The target is VapC, a bacterial ribonuclease that serves as the toxin of a toxin–antitoxin pair. Its binding site combines helices bearing leucines and arginines with neighboring loops, strands and the N-terminus. The binder is a nanobody of 115 residues.

Target sequence: MIAADTSLLVAGFATWHEAHEVAHGLVRERPFVPAHVALETYSVLTRLPPPHRVPAKVAGDFVRRVIEGRILVPPDDVFDEVIRLAARRQISGGAIFDAFIALTVLRNGATLSTRDRRALRTYEAVGVRYELLDLG

Starting nanobody: QVQLQESGGGLVQAGGSLRLSCAASGSPISRYQVTWYRQAPGKQREWVATMNDKGVLIYASSVEGRFTLSRDNAKNTVYLQMNSLKPEDTAVYYCNLSDRYGQYWGQGTQVTVSS

Co-folded model of the target and the binder:
């Protein structure tokens, strides 16, 4: 049971991305999408610098398609748990969102597929099973 | 195909202890992330604890300090030691094994904690 983070979905959309072919192949396998990743993917795609910035409708259509029947909802108590974990493991700044994604995936019993090497420290600290999707 | 058998449930008084077992056959349990869930009547299934594929142990705050995961690779079994049990711990407990391809569930074992 595979879930994707934002780095994977962005690369799977973006035909100009160096890892597009590998990421797109995984997206076609219909990975699960953590709820936060759905919104973050839309945000990233619509804020890319020109000429890569994606129109709102195009980004929305993509995100709605990939999440159809595939959303992973965070459990009711995940916010208290992620904040407690972050404080204990000294996870700070934007990395708390990586912890939130990782805990959502972990609590749903999934494996997180990622291209984001910077997030791996946070994924390790949470204890989620992950796979780094490299260029092969 | 991996198959699971939970055991060790029963009736116990508050403050008591039980040890749940999740025995796997058909594949080494160490290949999987092992998760315990529980479900009380009329409630949503609740995450209890996880042993990831690297042996890292993560617990729900409601059970941390009272419940302990362990694994015996020779018996292909994961244990959930439950101490200081409370009536709120009353539920059917499910073992789940997961990898990148899917999830496998046991039938569940009933734990009833009387006040």
């Amino acid at each position: 049971m595979i879930a994707a983070d934002t780095s994977l979905l962005v690369a799977g959309f973006a035909t100009w991305h160096e890892a597009h072919e590998v990421a797109h192949g995984l997206v076609r396998e219909r990975p699960f999408v953590p709820a936060h990743v759905a919104l973050e993917t839309y945000s990233v795609l619509t804020r890319l610098p020109p000429p890569h910035r994606v129109p709102a409708k195009v980004a929305g259509d993509f995100v709605r398609r990939v999440i159809e029947g595939r959303i992973l909802v965070p459990p009711d108590d995940v916010f208290d748990e992620v904040i407690r974990l972050a404080a204990r493991r000294q996870i700070s700044g934007g990395a708390i969102f990586d912890a939130f994604i990782a805990l959502t995936v972990l609590r749903n019993g999934a494996t997180l597929s990622t291209r984001d090497r910077r997030a791996l420290r946070t994924y390790e600290a949470v204890g989620v099973r992950y796979e780094l999707l490299d260029l092969g | 195909q991996v198959q699971l058998q939970e055991s060790g449930g029963g009736l116990v008084q508050a403050g008591g202890s039980l040890r749940l077992s999740c025995a796997a056959s058909g594949s080494p349990i160490s290949r999987y992330q092992v998760t315990w869930y529980r479900q009380a009547p009329g409630k949503q299934r609740e995450w209890v604890a996880t042993m990831n594929d690297k042996g890292v142990l993560i617990y729900a705050s409601s059970v941390e300090g009272r419940f302990t995961l362990s694994r015996d690779n020779a018996k292909n079994t994961v244990y959930l030691q439950m101490n200081s049990l409370k009536p709120e711990d009353t539920a059917v407990y499910y073992c789940n094994l997961s990898d990148r391809y899917g999830q496998y569930w046991g039938q569940g074992t009933q734990v009833t904690v009387s006040s």

At the start, the binder's CDR2 lies against target L106, G127 and R129, while CDR3 reaches M1, G109 and E131. Framework residues meet the target's helices. All structures and binding effects here come from computation, not measurement.

## Candidate 1: R31Q + T50P + S98N

Calculations indicate that R31Q + T50P + S98N strongly disfavors complex formation. In the starting design, binder R31 hydrogen-bonds through its backbone to target R129, T50 rests on L106, and S98 bonds to the G109 backbone. The variant has no reliable placement. Proline may distort the strand leading into CDR2, but no substitution is isolated. The start remains the working design.

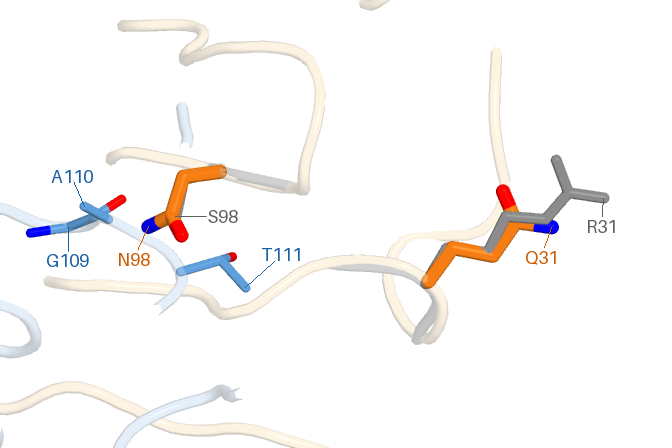
S98N and R31Q are overlaid on the earlier pose, with old side chains gray, new ones orange, and target G109, A110 and T111 blue. In every panel, a dashed line is a polar contact in that particular model; the text follows the consensus of the predictions, so the two can differ.

## Candidate 2: Q33H + T50W + Q103L

Where Q33H + T50W + Q103L is made, predicted affinity falls sharply. Binder Q33 initially only grazes the target, whereas T50 contacts L106, and Q103 lies against M1 and hydrogen-bonds to the N108 and G109 backbones. The new contacts are uncertain, but leucine cannot make those bonds, and tryptophan may crowd L106.

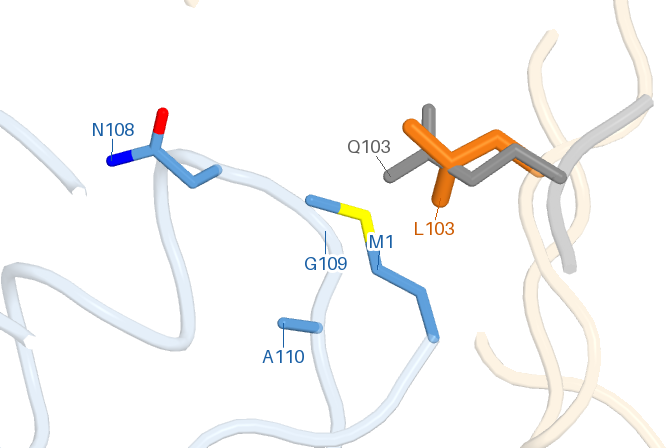
Q103L is overlaid on the earlier pose beside target M1, N108, G109 and A110.

## Candidate 3: V56I + L57R + I58T

The V56I + L57R + I58T variant shows improved predicted binding and becomes the working design. Binder I56 settles against target G127, which valine scarcely reached, and position 57 gains a backbone hydrogen bond to R89. T58 keeps isoleucine's contact with target L106, adds L85, and hydrogen-bonds to R89 and the V126 backbone. Binder E64 also meets target R88. Threonine's methyl and hydroxyl plausibly suit this partly polar patch, though the credit belongs to the group.

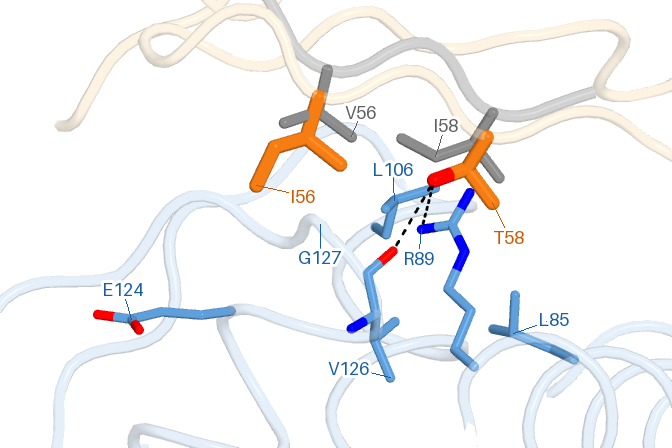
I58T and V56I appear with target L85, R89, L106, V126 and G127.

## Candidate 4: D53Y

In the modelled complex, D53Y is a strongly affinity-reducing change. Binder D53 lies against target R129 and forms a salt bridge with it; with tyrosine, no dependable binding arrangement emerges. The lost negative charge is a likely cause, although added bulk may contribute.

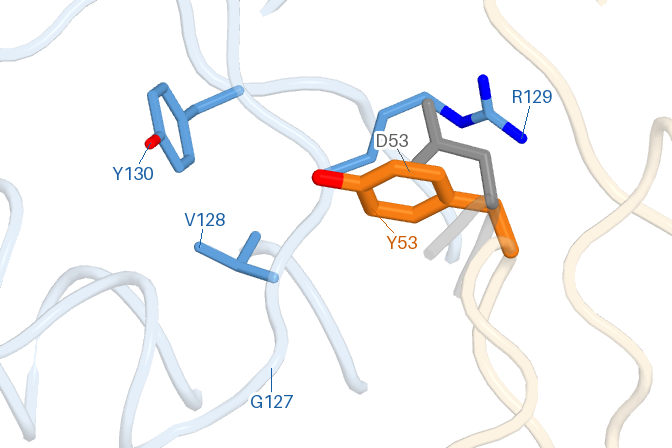
D53Y is shown with target G127, V128, R129 and Y130.

## Candidate 5: Q33L

Calculations indicate that Q33L disfavors complex formation. In the working design, binder Q33 now touches target R129 and hydrogen-bonds to its backbone. Leucine touches R129 and G109 but cannot supply that bond. The binder's T58 bond to R89 and E64 contact with R88 also disappear. Nonpolar contact seems a poor exchange for hydrogen bonding here.

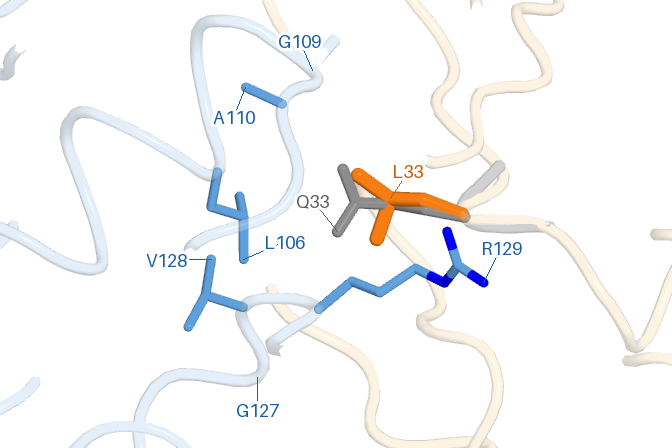
Q33L appears among target L106, G109, A110 and R129.

## Candidate 6: D99V

Where D99V is made, computed affinity drops steeply. Binder D99 forms a backbone-to-backbone hydrogen bond with target M1, and the variant cannot be placed with confidence. Valine has the same backbone groups, so this contact alone does not explain the loss; aspartate may help shape CDR3.

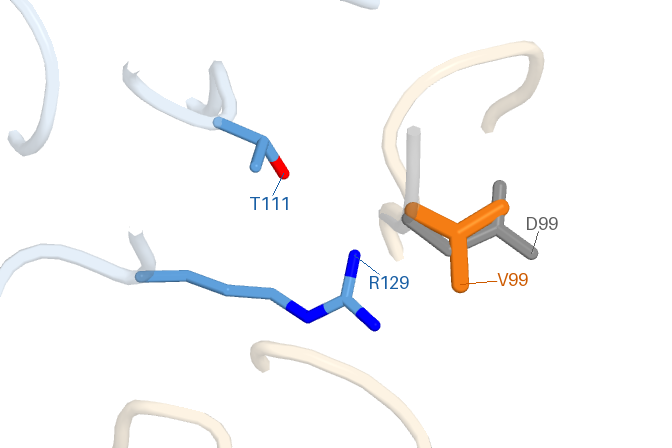
D99V is superimposed on the earlier pose near target T111 and R129.

## Candidate 7: T50V + D53S + R100K

The T50V + D53S + R100K variant shows greatly reduced predicted binding. Beforehand, binder T50 contacts target L106 and D53 pairs with R129. Binder R100 bonds backbone to backbone with M1, lies against I2 and forms a salt bridge with E131. The variant's geometry is unresolved. Serine removes a charge and lysine lacks arginine's broad guanidinium group, but the individual effects cannot be separated.

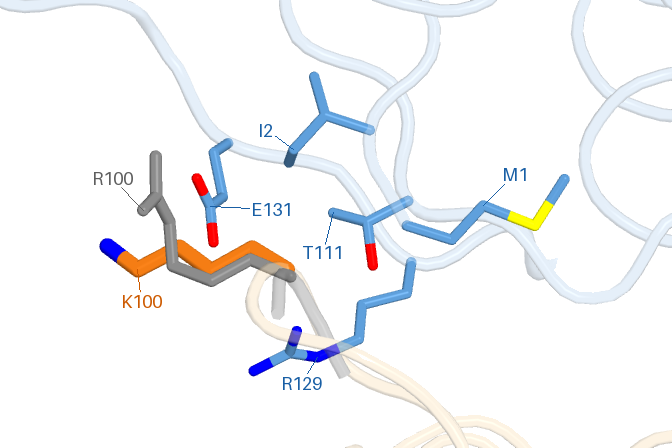
R100K is overlaid on the earlier pose with target M1, I2 and E131.

## Candidate 8: D53W + T58N + R100H

For the modelled complex, D53W + T58N + R100H is a strongly affinity-reducing change. It replaces the binder's salt-bridge partners for target R129 and E131, along with the threonine against L85 and L106. No trustworthy arrangement results, plausibly because charge pairing suffers in both CDR2 and CDR3.

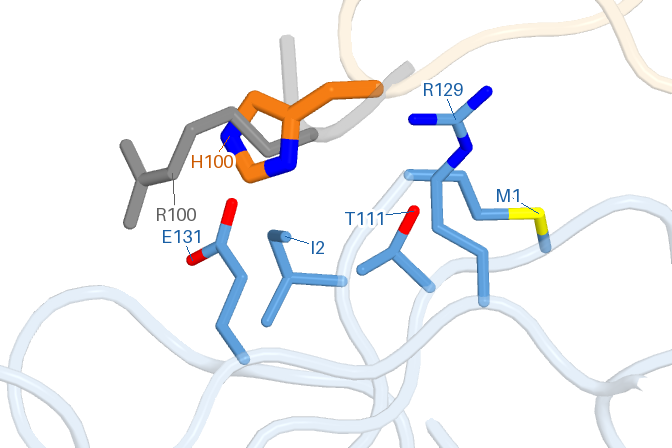
R100H is shown with target M1, I2, T111, R129 and E131.

## Candidate 9: S98N

Calculations indicate that S98N favors complex formation, and it joins the working design. Serine's hydrogen bond to the target G109 backbone gives way to asparagine packing against that residue, while binder Q33 gains a bond to the A110 backbone. A slightly larger polar side chain may fit this loop better. In hindsight, candidate 1 probably suffered from its other substitutions, although the background differs.

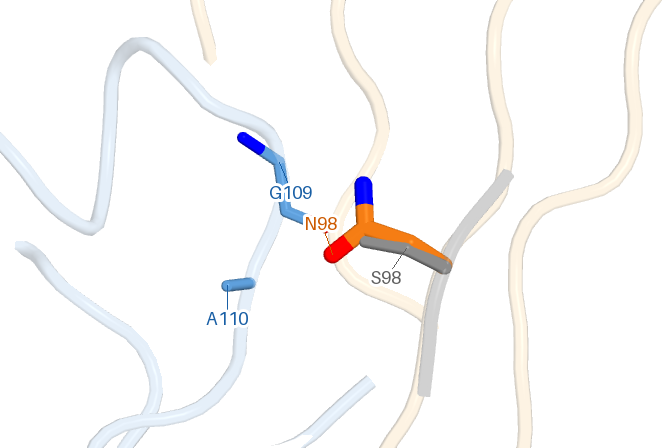
S98N appears beside target G109 and A110.

## Candidate 10: N98F

Where N98F is made, expected affinity plunges. Binder N98 fits against target G109, whereas the phenylalanine variant finds no convincing placement. Since serine and asparagine are both accommodated, the ring is probably too large or too nonpolar for this spot.

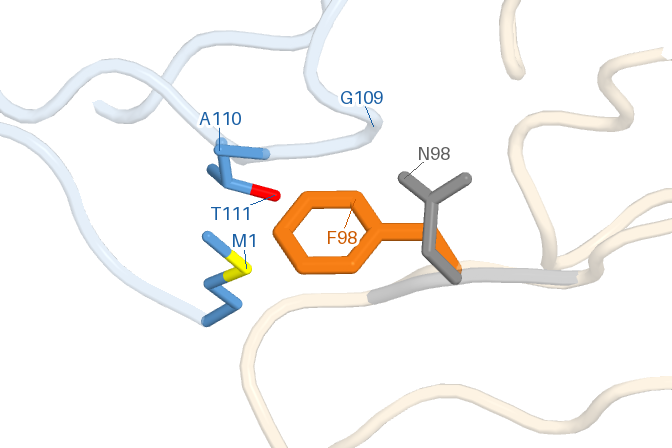
N98F is superimposed on the earlier pose with target M1, G109, A110 and T111.

## Candidate 11: K54W + T58E + Q103L

The K54W + T58E + Q103L variant shows much weaker predicted binding. In the working design, binder K54 forms a salt bridge with target E124 and a hydrogen bond to Y130. Binder T58 bonds to R89 and the V126 backbone, and Q103 to the N108 and G109 backbones. All these polar contacts are at risk, but the new structure is too uncertain to show which are lost.

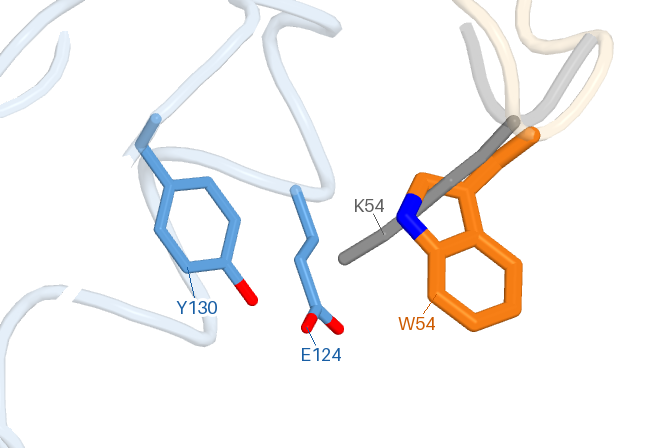
K54W is overlaid on the earlier pose beside target E124 and Y130.

## Candidate 12: R57T

In the modelled complex, R57T is an affinity-enhancing change, and it is carried forward. Binder position 57 bonds to target R89 through its backbone both before and after, so the contacts do not explain the gain. Removing a long, positive side chain near an arginine-rich helix may ease repulsion.

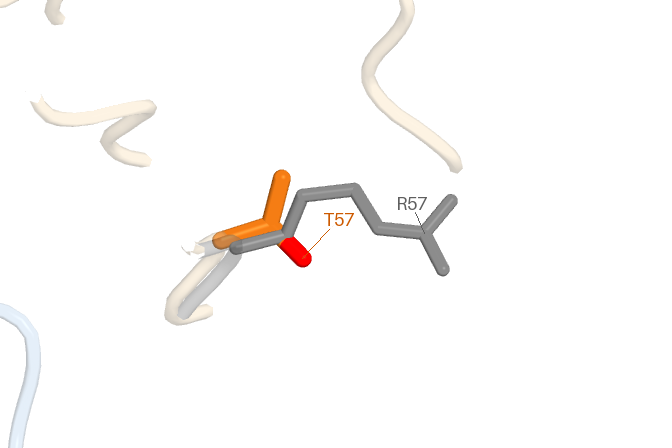
R57T is shown with no target residue close enough to draw.

## Candidate 13: G102D

Calculations indicate that G102D strongly disfavors complex formation. Glycine and aspartate alike only brush target M1, but neighboring binder Q103 loses its M1 contact and its bond to the N108 backbone. Binder N98 gains a bond to the G109 backbone and R100 a salt bridge with target E29, without making up the loss. Glycine's flexibility may be what lets CDR3 seat Q103.

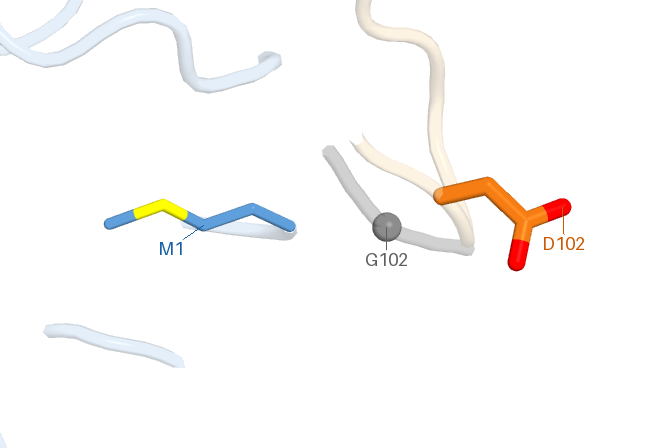
G102D appears beside target M1.

## Candidate 14: D53Y + D99P + G102N

Where D53Y + D99P + G102N is made, predicted affinity falls steeply, and the bound arrangement is unclear. Tyrosine removes the charge that pairs with target R129, proline constrains the backbone that bonds to M1, and asparagine replaces the flexible glycine near M1. D53Y was very damaging alone, so little can be inferred about the others.

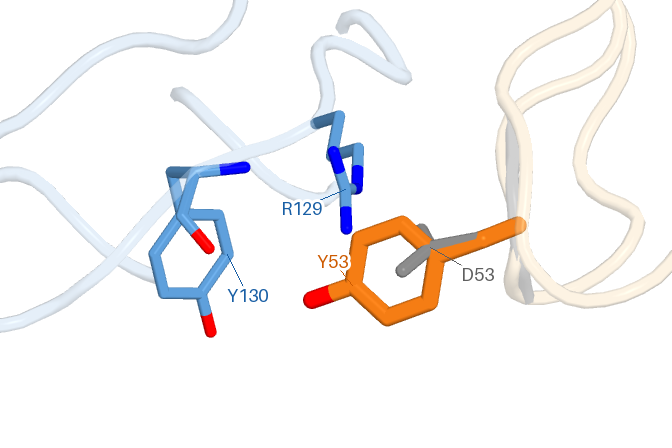
D53Y is superimposed on the earlier pose near target R129 and Y130.

## Candidate 15: T58S

The T58S variant shows reduced computed binding. Serine keeps the hydrogen bond to the target V126 backbone but loses contact with L85, L106 and R89. Binder T57, S61 and E64 also lose helix contacts, while K54 and N98 gain contacts elsewhere. Threonine's methyl group probably fills space against the leucines and orients the hydroxyl.

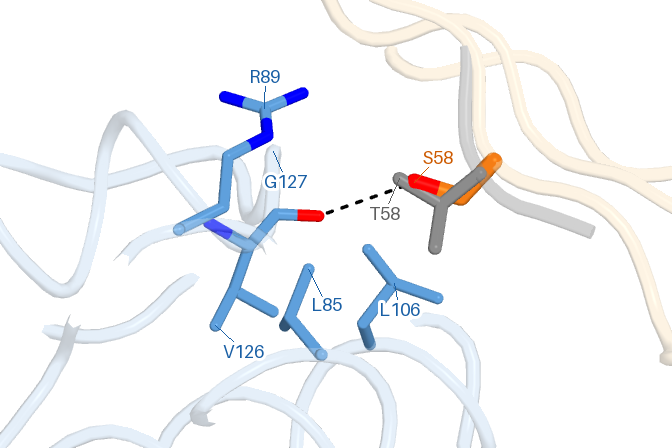
T58S appears with target L85, R89, L106, V126 and G127.

## Candidate 16: T57K

For the modelled complex, T57K is an affinity-reducing change. The backbone bond to target R89 persists, and binder S61 even gains contact with R84, so the contacts offer no clear cause. Threonine outperforms both lysine and arginine, which suggests a cost for long, positive side chains here.

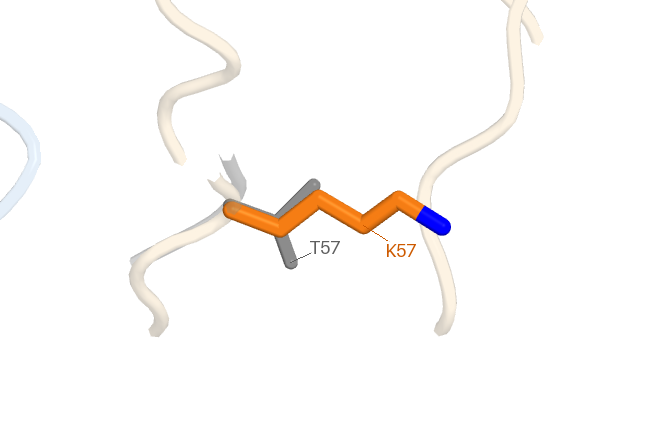
T57K is shown with no target residue within drawing range.

## What the target wants

The best design is candidate 12, which carries V56I + L57T + I58T + S98N and is predicted to bind far better than the start, with a confidently modelled interface.

Final nanobody: QVQLQESGGGLVQAGGSLRLSCAASGSPISRYQVTWYRQAPGKQREWVATMNDKGITTYASSVEGRFTLSRDNAKNTVYLQMNSLKPEDTAVYYCNLNDRYGQYWGQGTQVTVSS

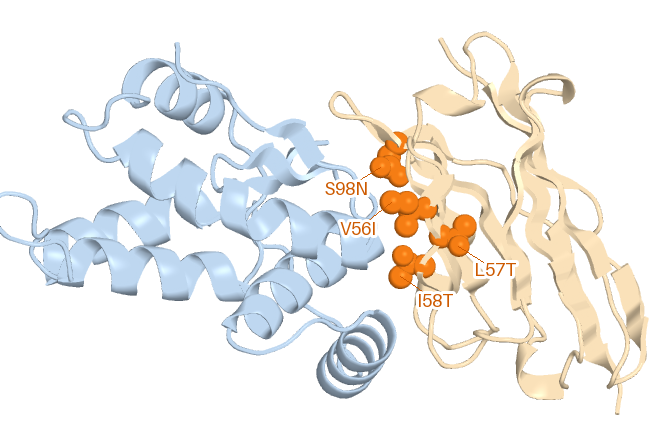
The final complex shows the target in pale blue and the binder in pale orange, with side chains that differ from the start as orange spheres.

The predictions favor complementary charges, with binder D53 facing target R129, R100 facing E131, and E64 facing R88. They also favor polar side chains along exposed target backbone: binder Q33, Y37 and Q103 hydrogen-bond to the stretch from R107 to A110, and a modestly sized N98 sits against G109.

On the helical side, binder W47 and T50 cover target L106, while T58 supplies both nonpolar contact and hydrogen bonds. Nearby, I56 reaches target G127, and a short, uncharged threonine is preferred at binder position 57. At the target's N-terminus, the predictions favor keeping binder D99 and G102, perhaps for the loop shape they allow.

The changes to avoid in the binder are an aromatic ring at 53 or 98, a nonpolar replacement at 33 or 99, a long positive side chain at 57, loss of the methyl group at 58, and aspartate at 102.